User: The target is a CHRD domain-containing protein: MRGPKLTALLSSFSLLLILSSCDRDTQNDTNDTVRAKGVIINGAQSVPANTSAGTGTLDLVYSKATKTLTYTFNWSGLSGPAVAGNIHGLASRGTVALPPPLGTYASGVAQVLWSTSAPKGAAGSYSGTLLVDGVVIKEDDLLAGKYYVNIVTQARPTGEIRGQIEF

The starting design is an antibody Fv: VH: QVKLVESGGGVVQPGRSLRLSCEASGFTFSDYNMHWVRQAPGKGLEWVAVITFQEGLKYYADSVKGRFTISRDNSKNTVFMQMDSLRAEDTAVYYCHRTEGGPLWYFDYWGQGTLVTVSS VL: DIQMTQSPSTLSASVGDRVTITCRASQFINDFLAWYQQKPGKAPKLLIYKAFLLQSGVPSRFSGSGSETHFTLTISSLQPDDVATYYCQEYRSGAGTFGQGTKVEIK

This is the structural model for those sequences.
């Protein structure tokens, strides 16, 4: 049972203001969800950064009860078809995923979204899920922002735009 | 435009050392991982070593681990390989390579290579 | 470790023939596969990366296909300039492993 909710104000102070102050208890257990909307995808997040005109946004919902990240993102303005898309890890913003033994996942890829056999357009959208099984994908790593979306074009075969998965 | 020029090869006796160099141009060297790949005469290709562009992490093929050391000098656009305790099976043409930051390590440009011959 | 097996080891064909070279990975590698051409006495040259994508400057008669564990390099109409040894490379496991090569000759 969880106590009554503090209504967060939409203001310039972050959720630090979740603000602080009082607590008690009661009732339902529905606070198992972590969300982010409008997370930016762009060339500036690539490493090294690039000047692509491509942009996008990433919406995230993580359920602790089902251990499932649900993501939806869109993009536009790529230099050509999106020939591949992946979720990479582990890497913080400004760093790159590496393959073992220097990093965690083969090819630095935690999940393949689409491959070169099924390219997408220079604008598009994608939705999917990632199971946080505690073995291959760990909740602490996810919540620490150690994963990122990467969209690949022929002009930039290591990635044209990147979006860090951050809550 | 991308140019990779290997040097420092030669004929040496087993147990001796050589230092290979690779001068790079036509790209921002500090943004790239650098690798060595070798090809024994009449044989296929074998990856040997990498030094990453961020943090300078190093990794080696098992066949050379403990004997070879990769290093880089970003101010000179140069990657090196110190090869110690050389063996006959290290005889090969050695190529240096770049890979853009990240984990996708295929080799877009090849220089002429430098020949190392290890024989009595 | 991932092993890459090419077939055939040697291939003889006539000018104008369609030539197919295969590469099999011992484990799933998605599309992290490259093809290289090495002409006699020369350094290798990248032809294809990501299994399908043609490197700039490579003639359009070359194409790649496949995914997961089975991959194919096709030369739609063999030319004398295509006499070479061809290597595949998986790069899912870092720089990974090269195939042993396929030598292509003109009959």

How does it sit?

Reply: The heavy chain covers the target loops around P48 and G94 to L102, while the light chain meets those around S107 and T116. Both reach the stretch from Q154 to T158. H: and L: mark heavy and light chain residues, numbered sequentially along each chain; unprefixed residues are the target's. All structures and effects on binding here are a model's predictions, plausible but unmeasured.

User: In CDR-H3, H:G101 grazes V47, P48, V96 and T158, and H:Y106 grazes P157. H:G101A+H:Y106F would impair recognition of the target. True?

Reply: Not true; predicted recognition stays about steady. The alanine rests against V47 and V96 and the phenylalanine against P157. H:E100 also settles against T158, while H:T52 leaves L98. These small adjustments seem to bring no net benefit, so the starting design remains the parent sequence, the best so far and the base for the next trial.

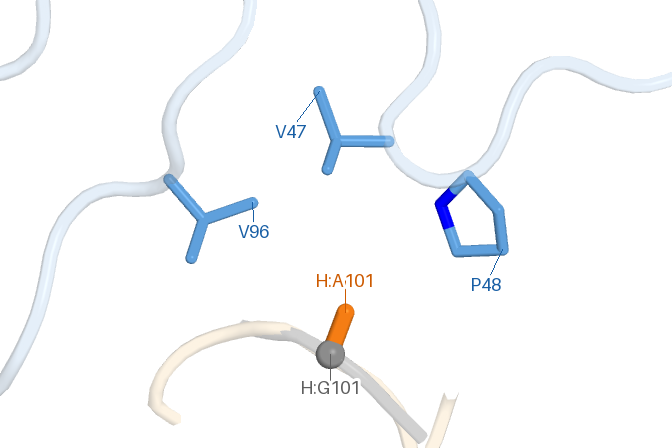
H:G101A beside V47, P48 and V96, with the old side chain gray, the new one orange and target residues blue. In every panel, a dashed line is a polar contact in that particular model; the description keeps to bonds found in a majority of the models.

User: L:R92 in CDR-L3 touches A106 and hydrogen-bonds to S107, backbone to backbone. How would you characterise the impact of L:R92K on the bound state?

Reply: The modelled bound state is destabilised. Lysine keeps those interactions and adds a backbone hydrogen bond to S107, so the contacts don't explain the loss. The substitution is dropped.

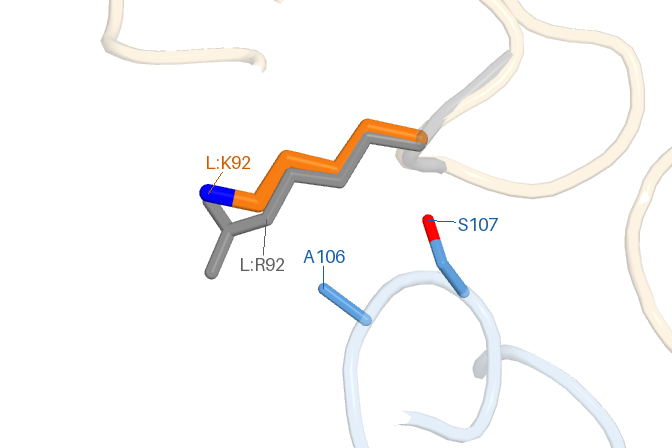
L:R92K beside A106 and S107.

User: H:Q54 in CDR-H2 hydrogen-bonds to the G94 backbone and lies against T95. Is binding worse or better with H:Q54Y?

Reply: Far worse in the prediction, with no reliable placement of the antibody. A rigid ring probably cannot reproduce the flexible amide's fit against this loop. Glutamine stays.

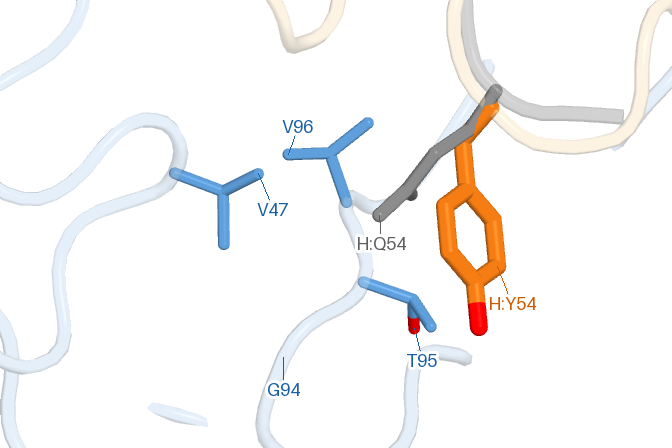
H:Q54Y with V47, G94, T95 and V96.

User: Framework residue L:Y49 touches P157 and hydrogen-bonds to the Q154 backbone. Is L:Y49R predicted to strengthen or weaken binding?

Reply: Predicted to weaken it greatly, leaving the arrangement too uncertain to read new contacts. Aromatic rings sit well against proline, and a flexible, charged arginine may be a poor replacement. The parent sequence stands.

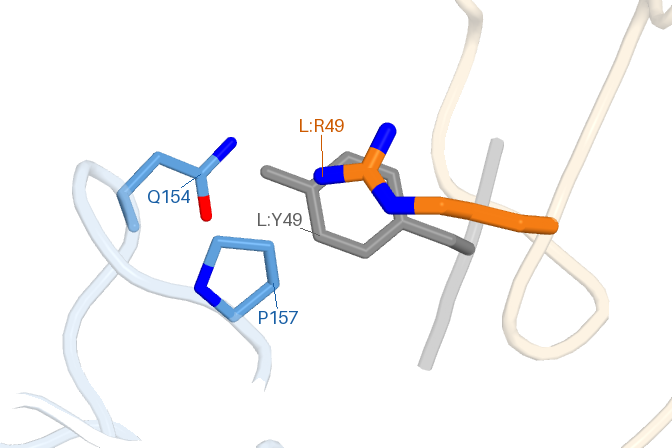
L:Y49R beside Q154 and P157.

User: H:D31 in CDR-H1 leans on P48. Assess whether H:D31E is likely to gain or lose affinity.

Reply: Likely neither; predicted affinity roughly holds. Glutamate meets the same proline with the same charge, and its extra length apparently adds nothing. It is not carried forward.

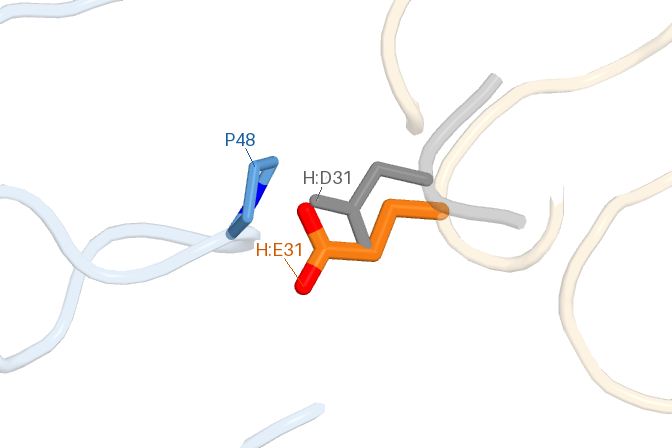
H:D31E beside P48.

User: L:F32 in CDR-L1 contacts S107 and V109, and L:F52 in CDR-L2 contacts T116 and S117. Would the antibody bind better or worse after L:F32R+L:F52N?

Reply: Much worse, by the prediction, and no dependable binding geometry emerges. Trading both rings for polar side chains plausibly removes useful packing surface, though neither substitution can be blamed alone. Both phenylalanines stay.

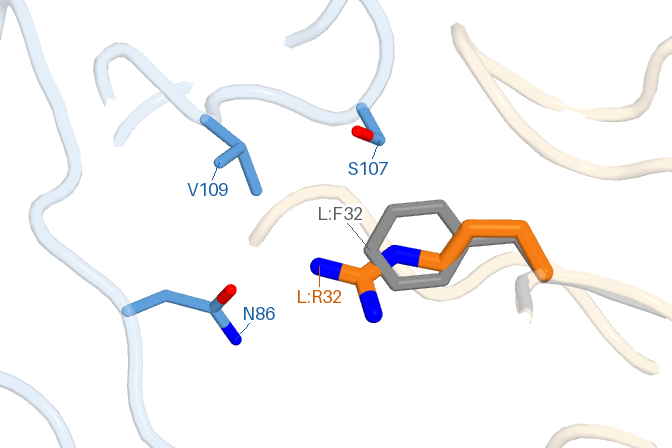
L:F32R, overlaid on the earlier design's pose, with N86, S107 and V109.

User: H:T52 in CDR-H2 touches L98, and L:D31 in CDR-L1 hydrogen-bonds to the backbone and side chain of T116. H:T52N+L:D31Y would impair recognition. True?

Reply: True, predicted recognition is severely impaired, and the antibody's position becomes uncertain. Tyrosine may disrupt the polar fit at T116, or asparagine may suit the greasy L98 poorly; this trial cannot separate them. Neither is kept.

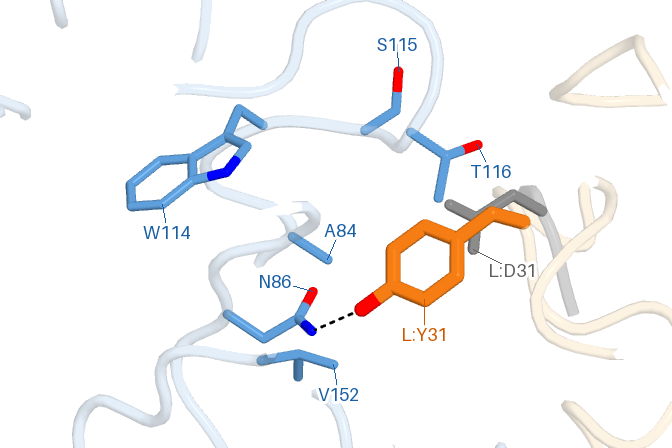
L:D31Y among A84, N86, W114, S115, T116 and V152.

User: In CDR-H3, H:E100 touches P48 and hydrogen-bonds to T158, while H:P103 nestles against L98, P99, S107 and G108. How does H:E100H+H:P103I affect the bound state?

Reply: The computed bound state is strongly destabilised, with no trustworthy structure to inspect. Histidine might lose the bond to T158, and branched isoleucine might fit the loop badly, but their effects are entangled. The parent sequence is unchanged.

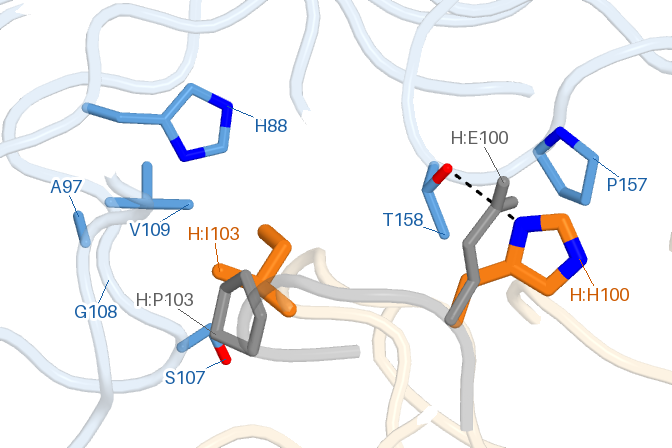
H:E100H+H:P103I with H88, A97, S107, G108, V109, P157 and T158.

User: H:P103 therefore still sits against L98, P99, S107 and G108. Is binding worse or better with H:P103Y?

Reply: Predicted binding is far better. Tyrosine contacts H88, S107 and T158 and hydrogen-bonds to N150 and the T158 backbone, although L:L53 loses touch with T116. Its long ring apparently delivers a hydroxyl to polar partners that proline cannot reach. This becomes the parent sequence.

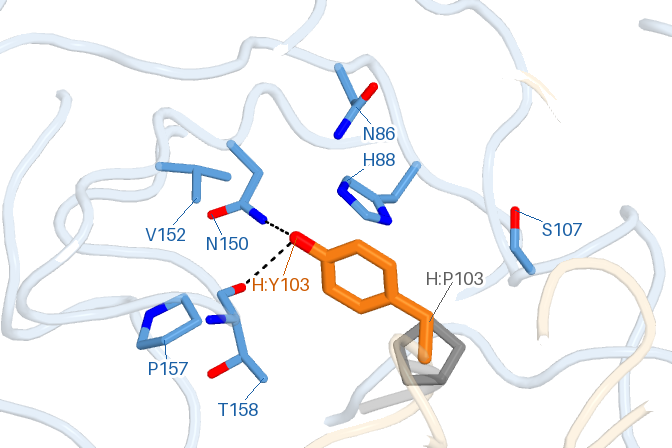
H:P103Y among N86, H88, S107, N150, V152, P157 and T158.

User: L:N30 in CDR-L1 touches V112, and L:R92 still meets A106 and the S107 backbone. Is L:N30H+L:R92Y predicted to strengthen or weaken binding?

Reply: Predicted to strengthen it. The existing contacts persist, and the backbones of L:Y92 and L:Y91 gain hydrogen bonds to S107. Lysine gained such a bond too and fared worse, so the L:Y92 bond alone is an unlikely explanation. The rings may seat these loops better, but neither earns separate credit. Both join the parent sequence.

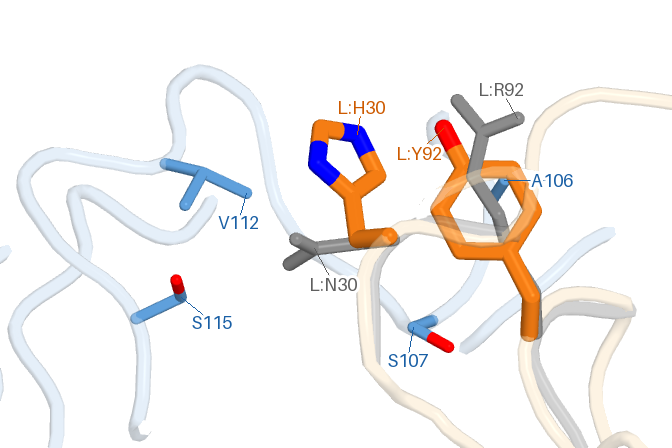
L:N30H+L:R92Y with A106, S107, V112 and S115.

User: H:G102 in CDR-H3 only brushes V96, A97, L98, P99 and S107. Is H:G102F likely to gain or lose affinity?

Reply: It is expected to lose a great deal. The ring presses against V96 and L98, and H:E100 and H:L104 gain contact with T158 and P157 respectively, but H:Q54 loses a hydrogen bond it makes to the V96 backbone in the parent sequence. The loop may need glycine's small size or flexibility more than extra packing. Glycine stays.

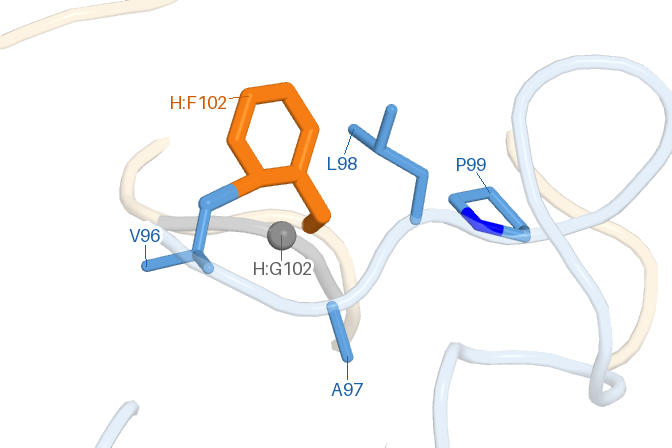
H:G102F beside V96, A97, L98 and P99.

User: H:Y103 engages H88, S107, N150 and T158, and L:H30 touches V112. Would the antibody bind better or worse after H:Y103L+L:H30V?

Reply: Far worse, according to the model. Valine still touches V112, but leucine falls back to A97, L98, P99, S107 and G108, much like the original proline. H:E100 loses its hydrogen bond to T158, while L:Y49 gains one to the Q154 backbone. Losing tyrosine's reach and hydroxyl is the likelier cause, though valine may contribute. Both are discarded.

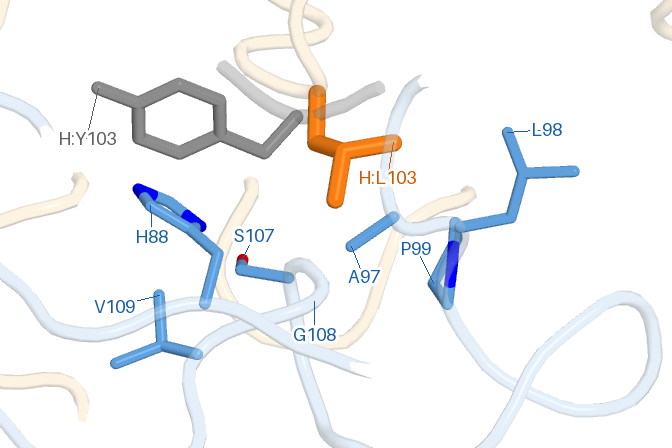
H:Y103L with H88, A97, L98, P99, S107, G108 and V109.

User: H:Y59 in CDR-H2 lies against P101 and L102, and the backbone of L:Y91 in CDR-L3 hydrogen-bonds to S107. H:Y59W+L:Y91T would impair recognition. True?

Reply: Not true; predicted recognition improves. Tryptophan covers P100 as well as P101 and L102, while threonine only skims S107. Hydrogen bonds form from the H:L104 backbone to S107 and from L:K50 to T116. H:Y103 switches its bond from N150 to N86 and leaves S107, and H:Q54 loses its bond to V96. A broader ring plausibly suits the proline-rich loop, although threonine may aid the rearrangement. Both enter the parent sequence.

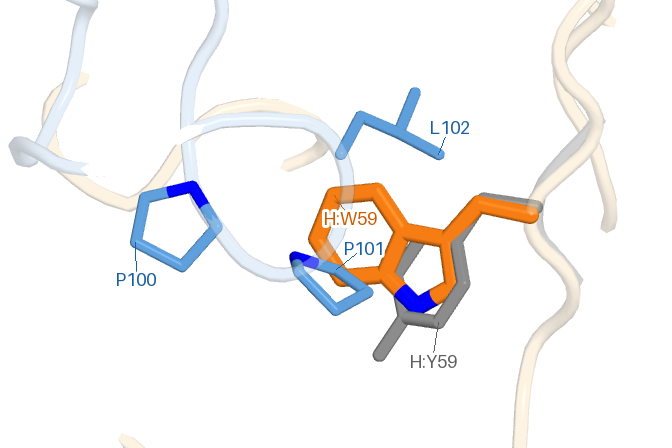
H:Y59W beside P100, P101 and L102.

User: L:D31 still hydrogen-bonds to the backbone and side chain of T116. How would you characterise the impact of L:D31N on the bound state?

Reply: It is predicted to be destabilised. Asparagine keeps the side-chain bond but loses the backbone one. Other hydrogen bonds around S107 and T116 reshuffle, and H:W59 slips off P100. Aspartate accepts hydrogen bonds through both side-chain oxygens, which probably suits T116 better, and it stays.

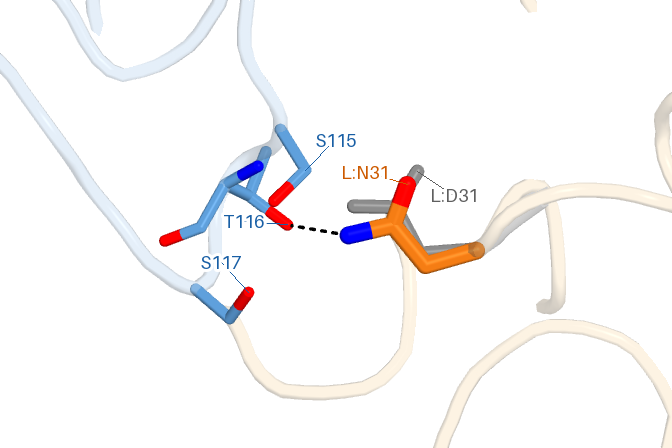
L:D31N beside S115, T116 and S117.

User: Which design is best overall?

Reply: The one carrying H:Y59W+H:P103Y+L:N30H+L:Y91T+L:R92Y, predicted to bind far better than the start: VH: QVKLVESGGGVVQPGRSLRLSCEASGFTFSDYNMHWVRQAPGKGLEWVAVITFQEGLKWYADSVKGRFTISRDNSKNTVFMQMDSLRAEDTAVYYCHRTEGGYLWYFDYWGQGTLVTVSS VL: DIQMTQSPSTLSASVGDRVTITCRASQFIHDFLAWYQQKPGKAPKLLIYKAFLLQSGVPSRFSGSGSETHFTLTISSLQPDDVATYYCQETYSGAGTFGQGTKVEIK

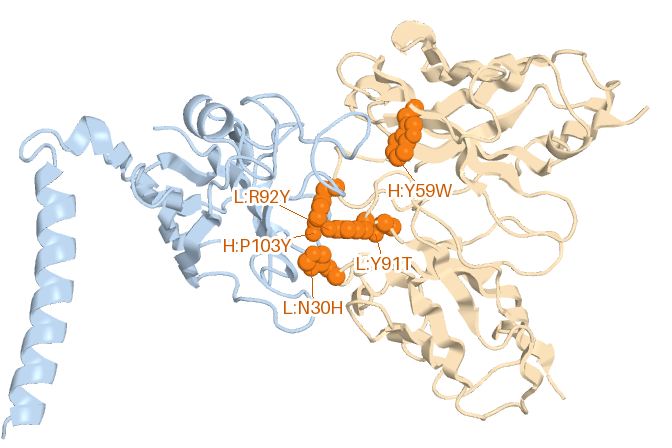
The final complex, with the target pale blue, the binder pale orange and side chains that differ from the start as orange spheres.

User: What does this target want from a binder?

Reply: The predictions most clearly favor tyrosine at H:103, reaching N86, H88 and T158 with a ring that can also hydrogen-bond. They favor aspartate at L:31 for T116, glutamine at H:54 for the G94 backbone, tyrosine at L:49 against P157, and glycine at H:102.

Support for the other rings comes from paired substitutions: H:W59 over P100 to L102, alongside L:T91; L:H30 and L:Y92 at V112 and A106; and L:F32 and L:F52 at V109 and T116.

The predictions argue against bulky rings at H:54 or H:102, arginine at L:49, asparagine at L:31, lysine at L:92 and, less certainly, aliphatic side chains at H:103. Overall, they favor aromatic surfaces on the target's loops, held by well-placed polar groups, with room left for CDR-H3 to fit.